# Mutating a nanobody against the repressor NrdR

The target is the transcriptional repressor NrdR from an Actinomycetes bacterium: MHRFTTFERMDEVPLMITKTKGTRESFDRGKLISGVMAAAKGRPIDDDAVNALADSVEEELRLGGGGDVPSTRVGLAVLDRLRELDEVAYMRFASVYKNFDGAQDFQREAALLDKSPVS

The binder starts as this nanobody: QVQLVESGGGLVQAGGSLTLSCVASGRISSTLIMGWFRQAPGKEREFVAAIGRLVGRTNYADSVKGRFTISRDDAKNTVYLQMNSLKPEETAVYYCAASLRFSRFLSESSVTYWGQGTQVTVSS

Modelled complex:
Amino acid sequence: MHRFTTFERMDEVPLMITKTKGTRESFDRGKLISGVMAAAKGRPIDDDAVNALADSVEEELRLGGGGDVPSTRVGLAVLDRLRELDEVAYMRFASVYKNFDGAQDFQREAALLDKSPVS
Amino acid sequence: QVQLVESGGGLVQAGGSLTLSCVASGRISSTLIMGWFRQAPGKEREFVAAIGRLVGRTNYADSVKGRFTISRDDAKNTVYLQMNSLKPEETAVYYCAASLRFSRFLSESSVTYWGQGTQVTVSS
């Protein structure tokens, strides 16, 4: 559990997610963290980093107007952060999120990671 | 939401030193990188320095490397910019900035939250 910020959010309106098939559900921070931790297994990414990533995603989605958020935006927001944090965790998360079907999908995704060599 | 408040600006002679502070409040755990930009009169706002929350990696504009140091104190939710060997051309309004994105170099377009700015004047 994150140390203190989640307790201070008891008054906030639930962030609602719309699935591609039209179903609505509330944003589930625990589910997001679990998915990221699975992708980060064995990587040098501690719990504080995963929690900070989750908080940043939630804040970005709330800044988008506070209405329903497409589930695709949630996955992309996670990938954007993992891209900079750990490329292996990124690839693992992307493989599940984008339903990779073979090695060709990994090659295409890896090429996208290499598009910004300036640092 | 995140609020950023800068302090420590003022007048200093060339060759002197100054420390800027930026106190963050609100949902500060959501910010993945914090840093400083500056804007001299008649110029575009430019990147100065950044520090990452998750990895703690620092990055500096070439013009300030070796003279400026960015650091943070997580207990105080504060980021510092220690500026040494100041030059008159570094006279500018210095802005604290925070991003919800993880990046080694803050671009102005990636900044989510800006402070109000603090004036630094370096006299010759």
């Amino acid at each position: 559990m994150h140390r203190f910020t989640t307790f201070e959010r008891m008054d906030e309106v639930p962030l609602m997610i719309t699935k591609t098939k039209g179903t609505r559900e509330s944003f589930d921070r625990g589910k997001l963290i679990s998915g990221v931790m699975a992708a980060a297994k064995g990587r040098p990414i501690d719990d504080d980093a995963v929690n900070a990533l989750a908080d940043s995603v939630e804040e970005e989605l709330r800044l988008g107007g506070g209405g329903d958020v497409p589930s695709t935006r949630v996955g992309l927001a996670v990938l954007d952060r993992l891209r900079e944090l750990d490329e292996v965790a990124y690839m693992r998360f992307a493989s599940v999120y984008k339903n990779f079907d073979g090695a060709q999908d990994f090659q295409r995704e890896a090429a996208l990671l290499d598009k910004s060599p300036v640092s | 939401q995140v609020q950023l408040v800068e302090s420590g600006g003022g007048l200093v002679q060339a060759g002197g030193s100054l420390t800027l502070s930026c106190v963050a409040s609100g949902r500060i755990s959501s910010t993945l990188i914090m840093g400083w930009f500056r804007q001299a009169p008649g110029k575009e706002r430019e990147f100065v320095a950044a520090i990452g929350r998750l990895v703690g990696r620092t990055n500096y504009a070439d013009s300030v490397k070796g003279r400026f140091t960015i650091s943070r104190d997580d207990a105080k939710n504060t980021v510092y910019l220690q500026m040494n060997s100041l030059k008159p051309e570094e006279t500018a309004v210095y802005y604290c900035a925070a991003s919800l994105r993880f990046s080694r170099f803050l671009s102005e377009s990636s900044v989510t939250y800006w402070g109000q700015g603090t004036q630094v004047t370096v006299s010759s």

The site is a largely helical, acidic surface. Target Asp55, Glu59, Glu60 and Asp80 offer polar partners, while Ala49, Ala52 and Leu85 provide nonpolar footing for the binder's CDR loops. Numbering runs sequentially along each chain, without an antibody scheme.

All structures and changes in binding here are computed, and none has been checked by experiment. Each mutant is built from and compared with the reference, the best design so far.

## Arg101Asn + Tyr113Thr

Problem: What happens when two large CDR3 residues become small and polar?

Solution: The mutant ranks far worse. In the reference, binder Arg101 forms salt bridges with target Glu60 and Asp80, and binder Tyr113 hydrogen-bonds to target Glu59. Shorter, neutral side chains probably cannot replace these links, and the mutant has no reliable placement.

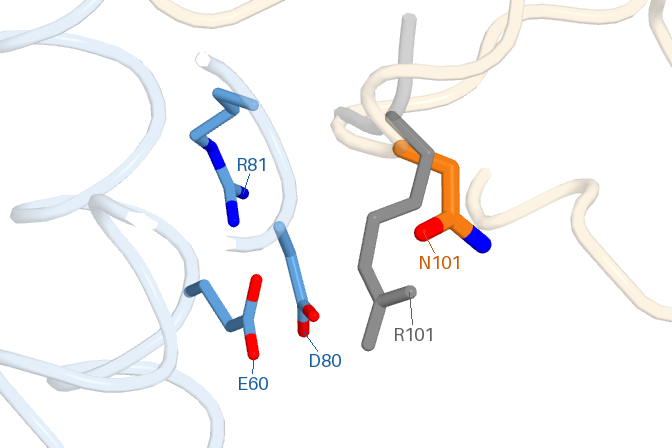
Arg101Asn on the reference pose, with the old side chain gray, the new one orange, and target Glu60, Asp80 and Arg81 blue. Throughout, dashed lines are the polar contacts of just the one model drawn; a bond that most other predictions lack is treated as absent in the text.

## Val55Leu + Phe102Leu

Problem: How does leucine fare at these CDR2 and CDR3 positions?

Solution: The calculation favors the pair, which becomes the reference. Binder Val55 has no lasting contact, but the longer Leu55 reaches target Leu85. Binder Leu102 keeps the phenylalanine's packing against target Glu84 and Leu85. Fuller hydrophobic cover of Leu85 may explain the gain, though neither mutation is tested alone.

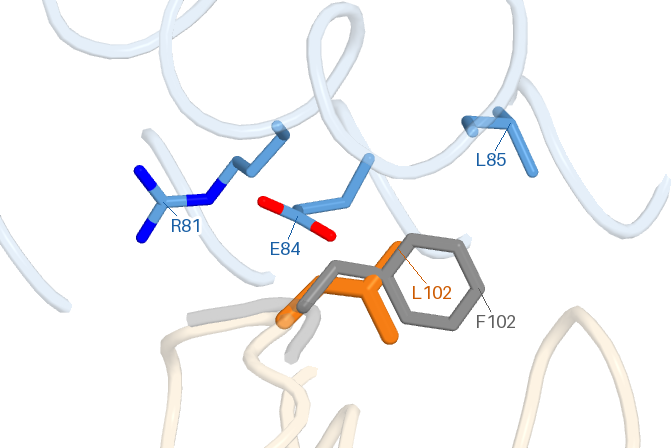
Phe102Leu beside target Arg81, Glu84 and Leu85.

## Ser103Gly + Arg104Pro

Problem: What does a glycine-proline pair do in CDR3?

Solution: It is predicted to be advantageous and is carried forward. Both positions only graze target Glu84, before and after, so contacts do not explain the result. Glycine and proline often suit turns and might help shape the loop.

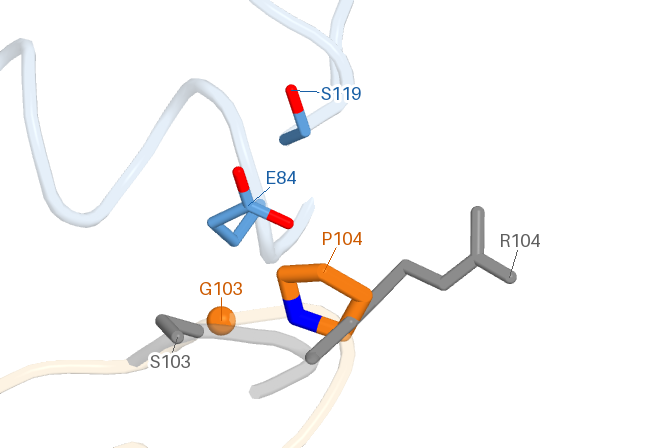
Ser103Gly + Arg104Pro with target Glu84 and Ser119.

## Leu54Met + Pro104Phe

Problem: What follows from methionine in CDR2 and phenylalanine in CDR3?

Solution: The modelled interaction gets much weaker. Binder Leu54 rests against target Ala49 and Leu85 in the reference, while binder Pro104 skims target Glu84. The mutant's position is uncertain, so disturbed packing and an altered loop both remain possible causes.

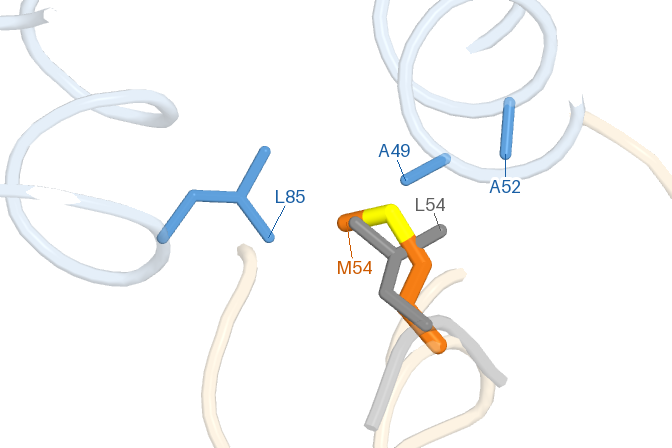
Leu54Met with target Ala49, Ala52 and Leu85.

## Pro104His + Tyr113Ile

Problem: How does CDR3 respond to histidine and isoleucine?

Solution: This combination is strongly disfavored by the calculation, and no dependable complex emerges. Isoleucine lacks the hydroxyl that binder Tyr113 offers target Glu59. Binder Pro104 hardly meets the target, but replacing it may loosen the loop.

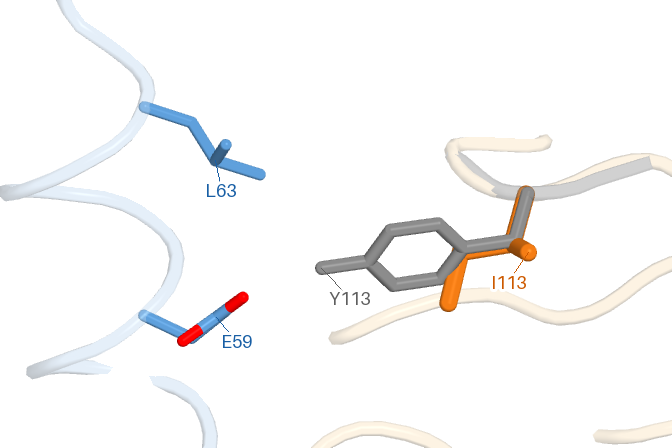
Tyr113Ile on the reference pose, with target Glu59 and Leu63.

## Ser30Asn + Leu100Tyr

Problem: What is the effect of larger side chains in CDR1 and CDR3?

Solution: The result ranks far worse. In the reference, binder Ser30 sits against target Asp55 and Glu59, and binder Leu100 lies on Glu59 and Glu60, with a backbone hydrogen bond to target Arg81.

The mutant shifts: its Tyr100 meets target Arg29, Ile33 and Asn51, and its Asn30 brushes Met37. Binder Gln1 loses its bond to target Glu59, and binder Arg27 its salt bridges to Glu12 and Glu59. The original site may lack room for the added bulk.

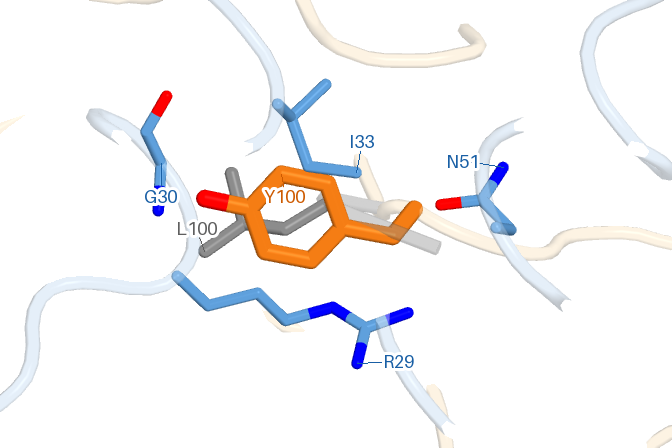
Leu100Tyr with target Arg29, Gly30, Ile33 and Asn51, the reference binder overlaid on the mutant's pose.

## Arg27Lys + Leu100Arg

Problem: How do lysine in CDR1 and an extra arginine in CDR3 compare with the reference?

Solution: Together they are predicted to be severely damaging. Binder Arg27 pairs with target Glu12, Glu58 and Glu59 in the reference, but the mutant docks differently, leaving Lys27 just touching target Ser26 and Phe27. Binder Arg100 trades the leucine's contacts for a salt bridge to target Glu58 and a place against the like-charged Arg29. Extra positive charge apparently does not suffice, even on an acidic site.

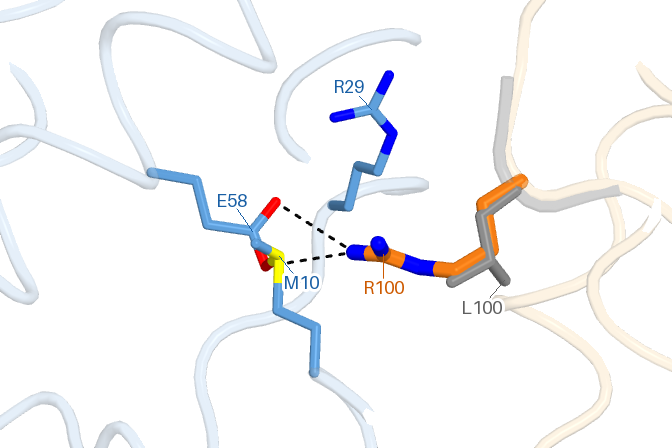
Leu100Arg with target Met10, Arg29 and Glu58, the reference binder overlaid on the mutant's pose.

## Leu32Met + Arg101Gly

Problem: What comes of methionine in CDR1 and glycine in CDR3?

Solution: The modelled interaction weakens sharply, with no trustworthy pose. In the reference, binder Leu32 nestles against target Ala52, Ser56 and Arg81, and binder Arg101 pairs with Glu60. Glycine cannot make that salt bridge, and methionine may fit less snugly.

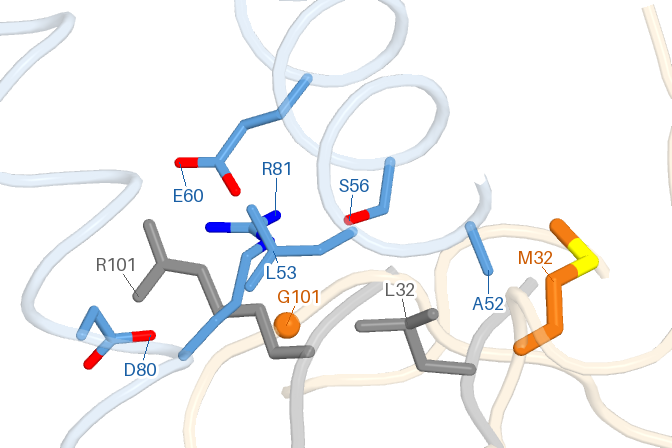
Leu32Met + Arg101Gly on the reference pose, with target Ala52, Ser56, Glu60, Asp80 and Arg81.

## Ser29Leu + Thr112Val

Problem: What if hydroxyl-bearing residues in CDR1 and CDR3 turn hydrophobic?

Solution: The calculation strongly disfavors this mutant and cannot place it with confidence. Binder Ser29 hydrogen-bonds to target Asp55, which a leucine side chain cannot do. Binder Thr112 only brushes target Leu63, making the serine the likelier loss.

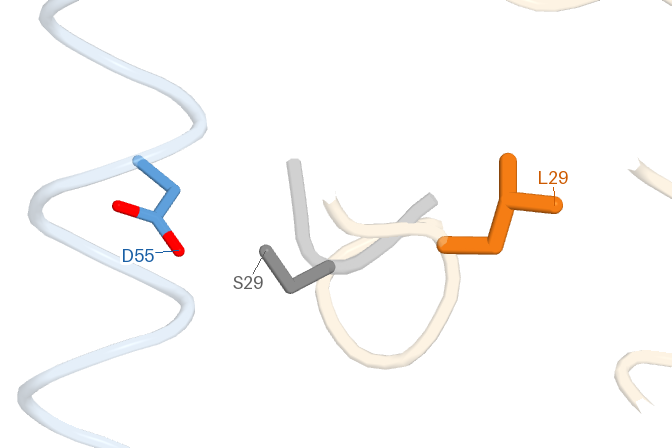
Ser29Leu on the reference pose, beside target Asp55.

## Leu54Tyr + Gly103Phe

Problem: How do aromatic rings fare at these CDR2 and CDR3 positions?

Solution: They rank far worse, leaving the binding geometry unresolved. Tyrosine may be too bulky where binder Leu54 meets target Ala49 and Leu85. Replacing binder Gly103, at the fringe near target Glu84, could also restrict the backbone.

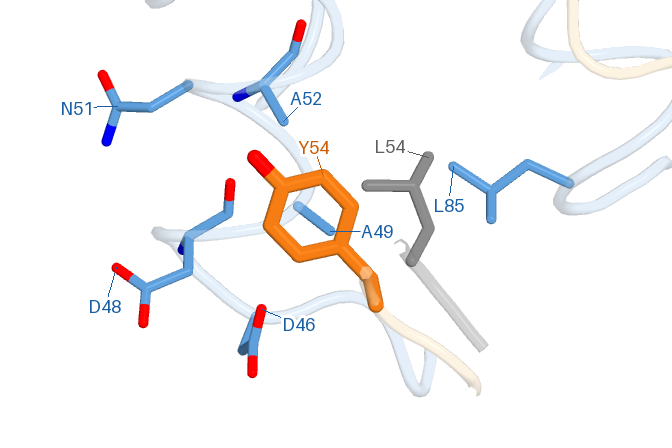
Leu54Tyr on the reference pose, with target Asp48, Ala49, Ala52 and Leu85.

## Arg27Ser + Arg101Val

Problem: What happens when arginines in CDR1 and CDR3 become neutral?

Solution: The change is predicted to be highly damaging, and no clear docking results. Serine cannot reproduce binder Arg27's salt bridges to target Glu12, Glu58 and Glu59, nor valine the bridge from binder Arg101 to Glu60. Both arginines also lie near target arginines, but any relief from repulsion seems too small to compensate.

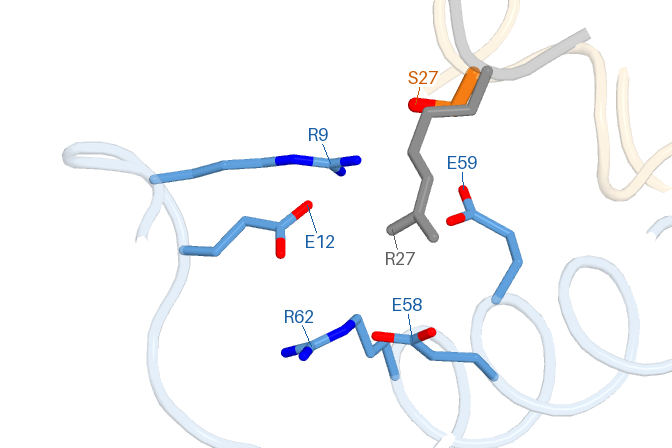
Arg27Ser on the reference pose, with target Arg9, Glu12, Glu58, Glu59 and Arg62.

## Leu32Val + Gly103Ser

Problem: What does one carbon fewer in CDR1 do alongside a return to serine in CDR3?

Solution: The modelled interaction becomes far weaker, with no settled pose. Valine may fall short of target Ala52, Ser56 and Arg81, which binder Leu32 reaches. Binder position 103 only skims Glu84, and earlier references carry serine there, so suspicion leans toward Leu32Val. Serine could, however, behave differently beside Pro104.

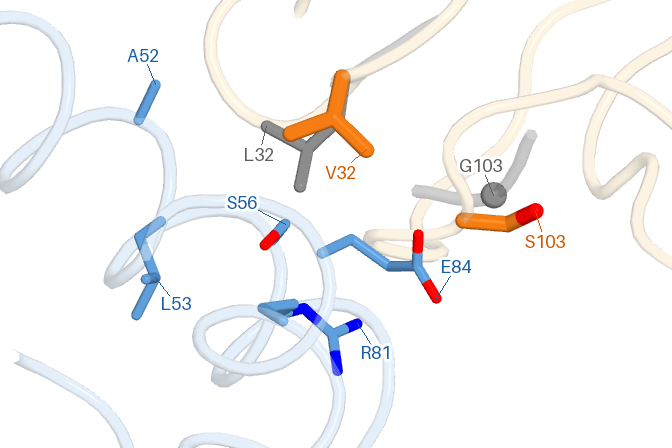
Leu32Val + Gly103Ser on the reference pose, with target Ala52, Ser56, Arg81 and Glu84.

## Gly52Asp + Thr112Val

Problem: How does aspartate in CDR2 combine with valine in CDR3?

Solution: The mutant ranks better and becomes the reference. Binder Val112 packs against target Leu63, which threonine only brushes, a sensible hydrophobic match. Binder position 52 has no steady contact either way. Elsewhere, binder Arg57 gains a salt bridge to target Glu84, and binder Arg101 regains one to Asp80.

Either mutation could drive the gain. Valine's presence here also suggests that Ser29Leu is the trouble in their earlier pairing.

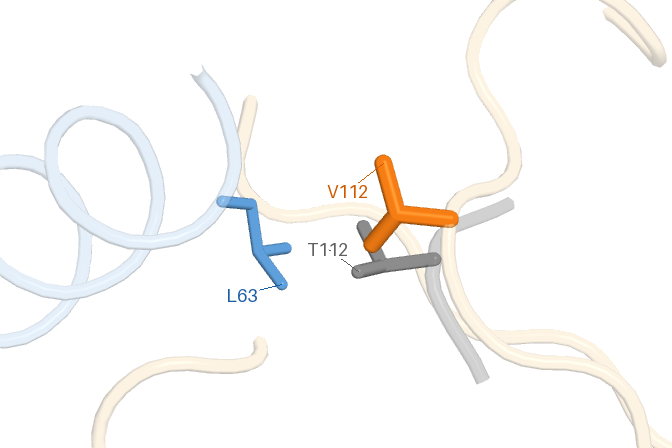
Thr112Val beside target Leu63.

## Ile28Thr + Thr31Val

Problem: What if one CDR1 position gains a hydroxyl and another gives one up?

Solution: This pair is favored by the calculation and joins the reference. Neither position holds a stable target contact before or after, although binder Arg53 gains a salt bridge to target Asp48. The effect may be indirect, perhaps through loop shape.

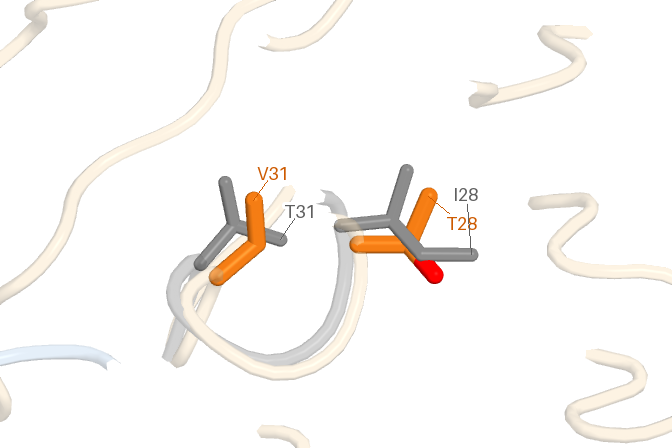
Ile28Thr + Thr31Val, with no target residue close enough to draw.

## Ser30Ala + Phe105Ile

Problem: How do alanine in CDR1 and isoleucine in CDR3 fare?

Solution: They are predicted to be tolerated, ranking about level, and the reference stays. Binder Ala30 lies against target Asp55 and Glu59 just as serine does, suggesting that the hydroxyl is dispensable. Neither residue at binder position 105 steadily engages the target.

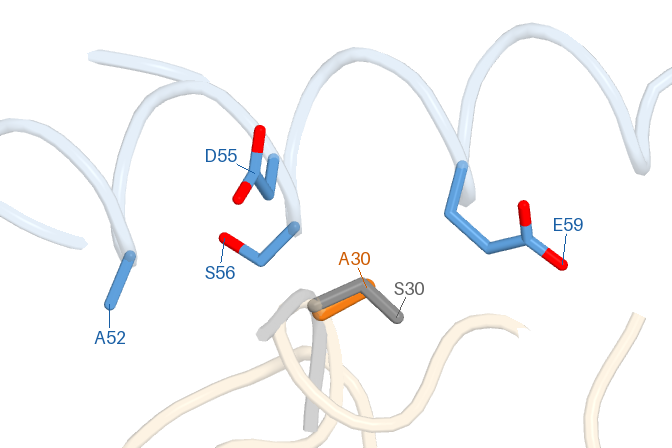
Ser30Ala with target Ala52, Asp55, Ser56 and Glu59.

## The resulting design

The best design overall is: QVQLVESGGGLVQAGGSLTLSCVASGRTSSVLIMGWFRQAPGKEREFVAAIDRLLGRTNYADSVKGRFTISRDDAKNTVYLQMNSLKPEETAVYYCAASLRLGPFLSESSVVYWGQGTQVTVSS

It carries Ile28Thr + Thr31Val + Gly52Asp + Val55Leu + Phe102Leu + Ser103Gly + Arg104Pro + Thr112Val. It ranks far better than the start, and its interface is predicted with confidence.

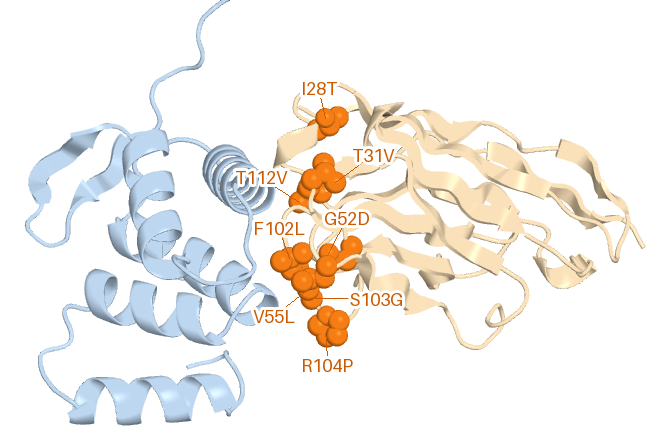
The final complex, with the target pale blue, the binder pale orange and side chains that differ from the start as orange spheres.

## What this target wants from a binder

The predictions favor arginines facing the target's acids: binder Arg27 at Glu12 and Glu59, Arg101 at Glu60 and Asp80, and Arg53 at Asp48. They also favor keeping the hydroxyls of binder Ser29 and Tyr113, partners of target Asp55 and Glu59.

For packing, medium aliphatic side chains do well. Binder Leu54, Leu55 and Leu102 gather around target Leu85, binder Leu32 covers Ala52 and Ser56, binder Leu100 lies across Glu59 and Glu60, and binder Val112 meets Leu63. The best-ranked binders also keep position 30 small and carry Gly103 and Pro104.

The calculation disfavors mutants that replace binder Arg27, Arg101, Ser29 or Tyr113, exchange the leucines at 32, 54 or 100, or put aromatic rings at 103 or 104. Because every mutation comes paired with another, these preferences for individual positions remain inferences.